Side-chain changes in a minibinder for SecB

The target is the preprotein translocase subunit SecB from Prevotellaceae.

Target sequence: MKSDINIEYGIIELQEESYKFNYDIDLSQLDKAKLEFQFEHNISVSTQPEGIIITMRVHLMYNAEEVILQGVRAVFAVKPFHNFVNEIQEDGFEVTNPSLIDTFISVCIGAIRGMLAKNLKGTPIESVVLPLVPMKVISANSTKKRK

Starting binder sequence: QIFTPFFLIPPDLKERLDAVMEEINAEEGLSREDVRQRILERFEDEDVDVEVTSLGEVVIVFERDGKFSLQIRFLARPEELKN

The predicted pose of the binder on its target:
């Protein structure tokens, strides 16, 4: 959909927020069916500099135990900022283009995938890859009113 | 529009998902749609979305009390998927 207002965006920061590997878990006979990825993230507004902050953590579970924690912190510039962020409230904020937030979330997932690919080298599970997450899955959690 | 972040799966939903995944992985001859429907049926009392890929990745999103949780599970024998 075309917008009357051109919104430009970019990445200001992209940093590994956390990484933990639990070496006590026996992975010698890896059963891929017992692997599970769980996602969590926080999205907030930054004012100095103006932007959107996403902190995301992905948990790799094996047989109900956490093997890996991988976190990323990203800050996205959006300009003009006040044409994107409309209202800020205690439990969230409104944006004019929710699909851009979905894009930022996808970028963070990709960053975590890259960090894991590097961090898992030399481990028993170095062949494990964070799967693609379809955009329609990401967009399902935009807002209650989006549907 | 207001957006909601992902939260970790509630423990009771995780237990139910673990159970249905064990049942699915114990059975042969399921299609991707069969797997998807099995999960949807076991969670008809919840808001759930499921996508199953040709690689046997099962992407599950729950919504409960305004909170979303995203997890990815794996089929034991993805090469045996029907289609």
């Amino acid at each position: 959909m075309k917008s009357d207002i051109n919104i430009e965006y970019g990445i200001i920061e992209l940093q590994e927020e956390s990484y933990k590997f639990n070496y006590d878990i026996d992975l010698s006979q890896l059963d891929k069916a017992k692997l599970e990825f769980q996602f969590e993230h926080n999205i907030s507004v930054s004012t100095q500099p103006e932007g959107i902050i996403i902190t995301m953590r992905v948990h790799l579970m094996y047989n109900a135990e956490e093997v890996i924690l991988q976190g990323v912190r990203a800050v996205f510039a959006v300009k003009p900022f006040h044409n994107f962020v409309n209202e800020i409230q205690e439990d969230g904020f409104e944006v004019t283009n929710p699909s851009l937030i979905d894009t930022f979330i996808s970028v963070c997932i990709g960053a975590i995938r890259g960090m894991l690919a590097k961090n898992l080298k030399g481990t028993p599970i170095e062949s494990v890859v964070l799967p693609l997450v379809p955009m329609k899955v990401i967009s399902a959690n935009s807002t209650k009113k989006r549907k | 529009q207001i957006f909601t972040p992902f939260f970790l799966i509630p423990p009771d939903l995780k237990e139910r998902l673990d159970a249905v995944m064990e049942e699915i992985n114990a059975e042969e001859g399921l299609s991707r749609e069969d797997v998807r429907q099995r999960i949807l049926e076991r969670f008809e009392d919840e808001d759930v979305d499921v996508e199953v890929t040709s690689l046997g990745e099962v992407v599950i999103v729950f919504e409960r009390d305004g909170k979303f949780s995203l997890q990815i599970r794996f089929l034991a024998r993805p090469e045996e998927l029907k289609n």

All structures and outcomes here are computed predictions, plausible but untested by experiment.

The first mutant changes binder phenylalanine 6 to arginine, phenylalanine 7 to isoleucine, leucine 8 to phenylalanine and glutamate 57 to aspartate, and is computed to be unfavorable against the start. Loop position 6 keeps its backbone hydrogen bond with target His41 but stops packing against target Phe39, Glu40, His41 and Asn141. That loss may be the cost, though the changes are not separated.

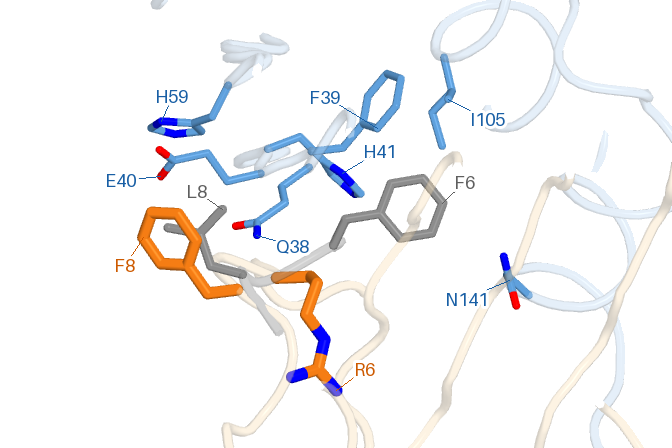
Phenylalanine 6 to arginine and leucine 8 to phenylalanine near target Gln38, His41 and His59, with old side chains gray, new ones orange and target residues blue. Throughout, dashed lines are the polar contacts of just the one model drawn; the discussion ignores those that don't recur across predictions.

Changing glutamate 51 to leucine, in the binder's first strand, is computed to be neutral. A salt bridge with target Lys136 gives way to packing against that lysine and target Pro134, apparently an even trade.

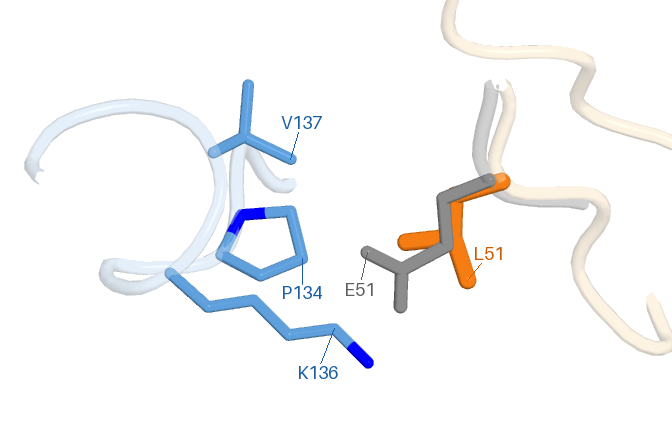
Glutamate 51 to leucine beside target Pro134 and Lys136.

Together, phenylalanine 7 to leucine, leucine 8 to tyrosine, aspartate 49 to glutamate and leucine 70 to aspartate are computed to be strongly unfavorable. The mutant cannot be placed reliably on the target. Leu70, in the binder's third strand, lies against target Phe39 and pairs with its backbone, so burying a charge there is one plausible cause.

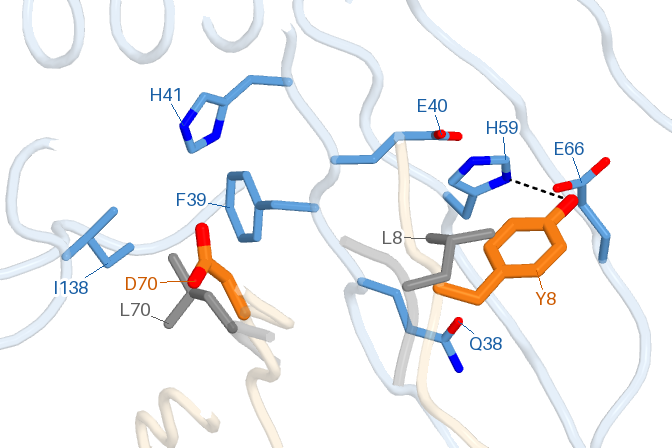
Leucine 70 to aspartate and leucine 8 to tyrosine, with target Phe39 and His59.

Phenylalanine 68 to arginine, in the third strand, is computed to be favorable and becomes the running best. The ring rested on target Asn141, whereas arginine contacts target Ala140 and hydrogen-bonds to the backbone of target Val137 and Ile138. A long hydrogen-bond donor seems to suit these carbonyls better than an aromatic ring.

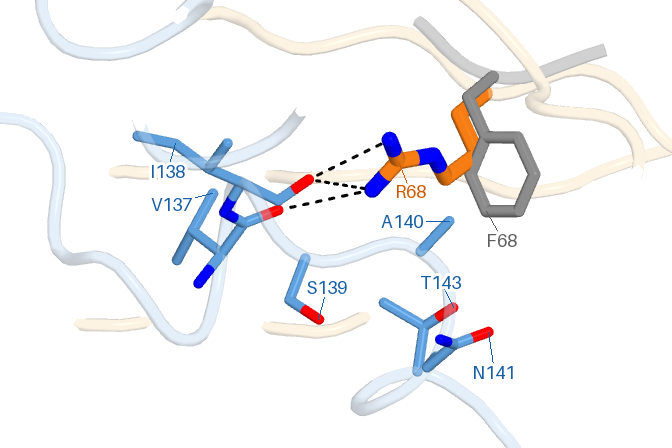
Phenylalanine 68 to arginine among target Val137, Ile138, Ala140 and Asn141.

With proline 5 to asparagine, in the binder's opening loop, the result is computed to be neutral. Asparagine keeps the contact with target His41, adds target Asn42 and hydrogen-bonds to the backbone of target Ile43. Losing proline's rigidity may offset these gains, and Pro5 stays.

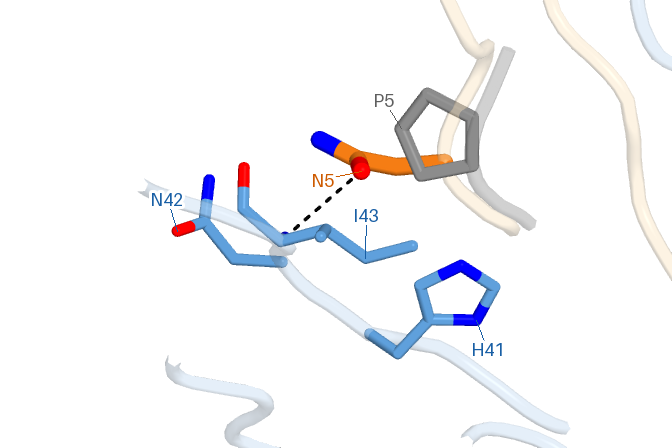
Proline 5 to asparagine beside target His41, Asn42 and Ile43.

A mutant combining phenylalanine 6 to arginine, lysine 14 to alanine, phenylalanine 74 to tyrosine and leucine 75 to isoleucine is computed to be unfavorable. The binder's first helix loses its salt bridge with target Glu36, and position 74 leaves target Pro131. Binder Arg6 gains a hydrogen bond to the backbone of target Val137 while binder Arg68 loses its bonds there, suggesting that the arginines compete.

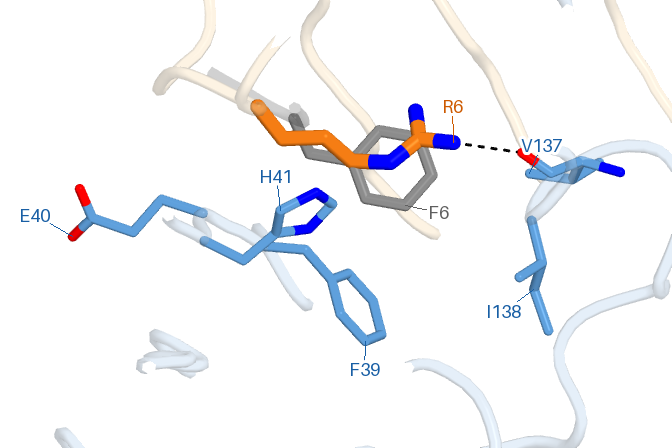
Phenylalanine 6 to arginine, with target Glu40, His41 and Val137.

Isoleucine 2 to leucine, proline 5 to glycine, isoleucine 9 to leucine and glutamate 51 to phenylalanine are jointly computed to be unfavorable. Binder Leu2 settles against target Gly92 and Phe93, but binder Gly5 hardly reaches target His41, and the salt bridge to target Lys136 disappears. Since leucine at 51 gives up that bridge harmlessly, a loop loosened by glycine is a reasonable suspect.

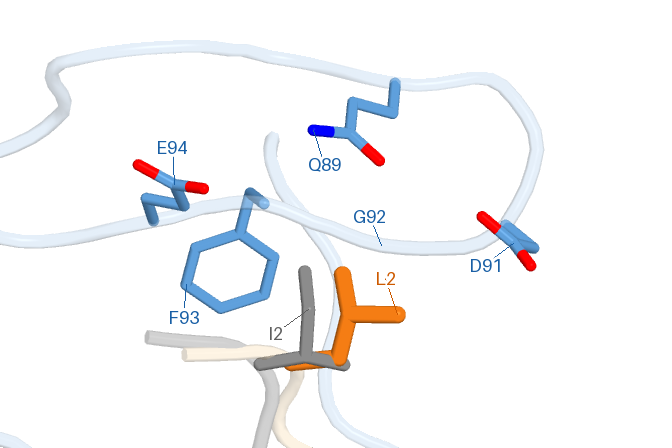
Isoleucine 2 to leucine near target Gly92 and Phe93.

Isoleucine 9 to tryptophan is computed to be unfavorable. This loop isoleucine only grazes target Glu36 and Gln38, and tryptophan finds no lasting contact. Binder Arg68 also loses its hold on target Val137 and Ala140, so the bulky ring may disturb the fit indirectly.

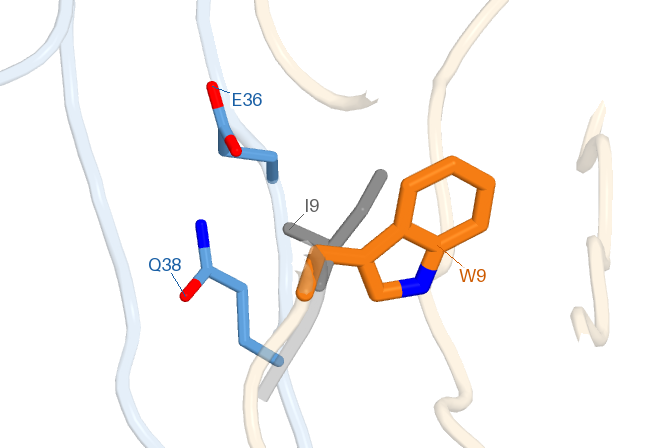
Isoleucine 9 to tryptophan near target Glu36 and Gln38.

In the third strand, isoleucine 72 to methionine is computed to be unfavorable. Methionine retains the backbone bond with target Phe37 and the packing against target Phe39 and Pro131, and also reaches target Leu130 and Val133. These contacts do not explain the result, though a flexible side chain may support the strand less well than a beta-branched one.

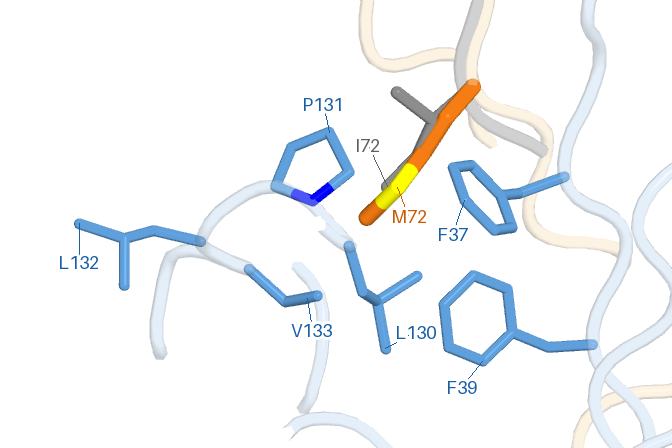
Isoleucine 72 to methionine among target Phe37, Phe39 and Pro131.

Next door, glutamine 71 to valine is computed to be favorable and joins Arg68 in the running best. Its packing shifts from target Gln38 to Glu36, while binder Ile9 gains a backbone hydrogen bond to target Gln38. Valine favors strands, and its smaller size may let the loop approach.

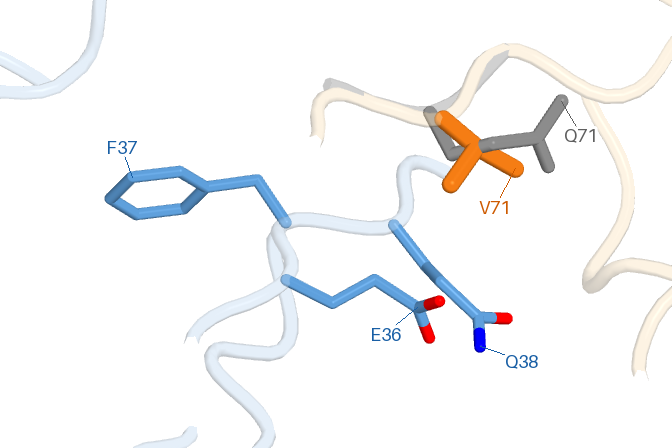
Glutamine 71 to valine across from target Glu36 and Gln38.

The effect of phenylalanine 7 to glutamine is computed to be neutral, so the running best stands. Either loop side chain only brushes target Phe39 and Glu40, which suggests the ring contributes little.

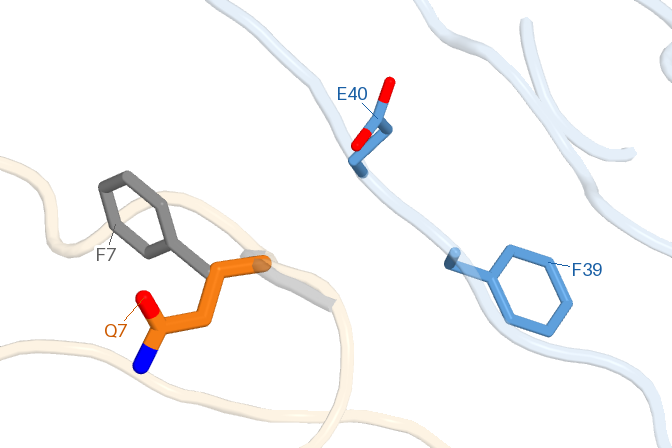
Phenylalanine 7 to glutamine near target Phe39 and Glu40.

Valine 48 to alanine, in the first strand, is computed to be neutral as well. Neither residue stays in contact with the target, and valine is retained.

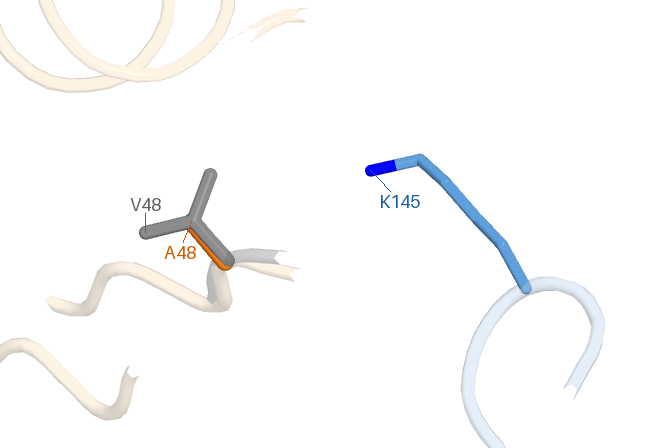
Valine 48 to alanine, with target Lys145.

Combining glutamate 46 to glutamine, glutamate 63 to tryptophan, arginine 68 to isoleucine and valine 71 to lysine is computed to be strongly unfavorable, leaving no dependable model of the complex. Binder positions 46 and 63 had little or no target contact. Isoleucine cannot make Arg68's hydrogen bonds to the target backbone, and lysine replaces the valine against target Glu36, so losing both earlier gains probably contributes.

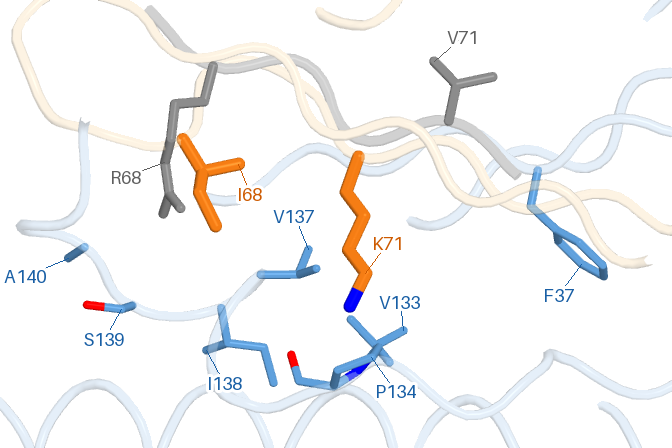
Arginine 68 to isoleucine and valine 71 to lysine, laid onto the earlier pose, with target Phe37, Val137 and Ile138.

On its own, isoleucine 9 to leucine is computed to be neutral and is not kept. Packing against target Gln38 goes, but the hydrogen bond from the binder backbone to that residue survives, apparently enough to preserve the fit.

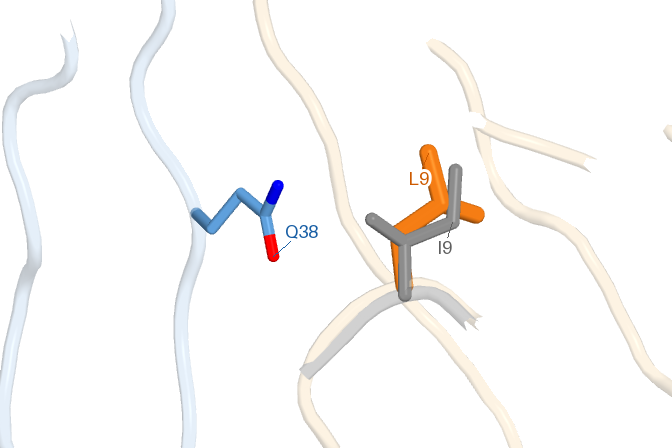
Isoleucine 9 to leucine beside target Gln38.

Proline 5 to glutamine is computed to make no real difference. Glutamine still lies against target His41 and adds a hydrogen bond to its backbone. As with asparagine, an extra polar contact here brings no predicted gain, and proline remains.

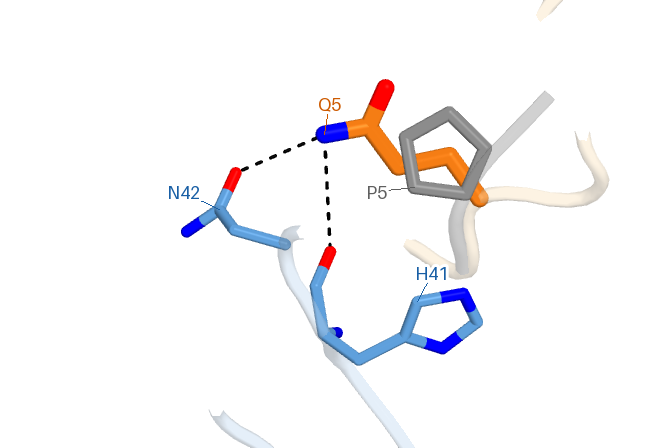
Proline 5 to glutamine beside target His41 and Asn42.

The mutant with threonine 4 to asparagine, phenylalanine 7 to glutamine, leucine 8 to arginine and valine 59 to phenylalanine is computed to be favorable, and all four changes enter the running best. Binder positions 4 and 7 remain marginal. Where leucine offered only packing, Arg8 hydrogen-bonds to target Gln38 and His59 and forms a salt bridge with target Glu66. In the second strand, valine reached only target Val137, while Phe59 also covers target Leu132, Val133 and Pro134. Both look well matched, a charge for a polar patch and a ring for a hydrophobic one, but neither is tested alone.

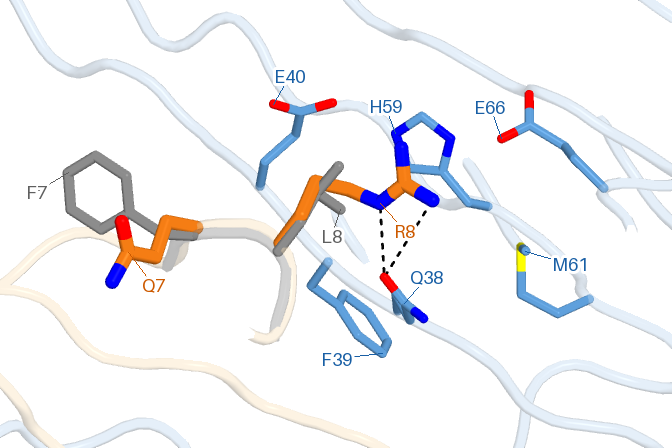
Leucine 8 to arginine and phenylalanine 7 to glutamine, with target Gln38, Glu40, His59 and Glu66.

Changing glutamine 7 to leucine, arginine 8 to serine, phenylalanine 59 to isoleucine and phenylalanine 74 to glutamate is computed to be strongly unfavorable. Serine loses arginine's polar network, and isoleucine keeps only target Pro134 and Val137. Binder Phe74 lay against target Lys32, Leu35, Phe37 and Pro131, a mostly nonpolar surface that glutamate scarcely engages. All three losses may contribute.

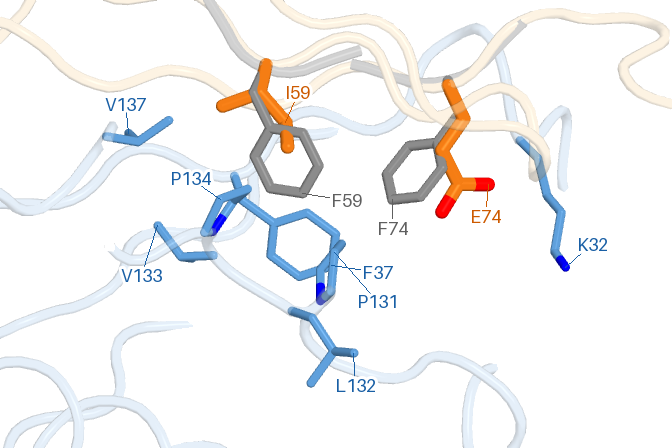
Phenylalanine 59 to isoleucine and phenylalanine 74 to glutamate, with target Lys32, Phe37, Pro131 and Pro134.

The best design overall carries Asn4, Gln7, Arg8, Phe59, Arg68 and Val71. It is computed to be far more favorable than the start, with a confidently predicted interface.

Final binder sequence: QIFNPFQRIPPDLKERLDAVMEEINAEEGLSREDVRQRILERFEDEDVDVEVTSLGEVFIVFERDGKRSLVIRFLARPEELKN

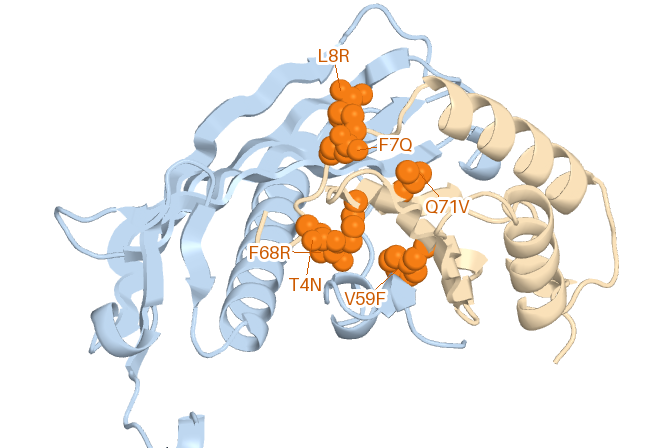
The final complex, with the target pale blue, the binder pale orange and side chains that differ from the start as orange spheres.

For this target, the predictions favor a binder strand that pairs with target Phe37 and Phe39, carrying hydrophobic Leu70, beta-branched Val71 and Ile72, and aromatic Phe74. They also favor arginine at binder position 68, donating hydrogen bonds to the target backbone from Val137 to Ser139. With evidence only from combined changes, they favor phenylalanine at 6 against target His41, arginine at 8 facing target Gln38, His59 and Glu66, and phenylalanine at 59 over the hydrophobic patch around target Pro134.

Binder positions 5, 7, 48 and 51 tolerate the single changes tried. The predictions argue against tryptophan at 9 and methionine at 72 and, less directly, against acidic residues at 70 or 74, arginine at 6, and giving up the arginines at 8 and 68.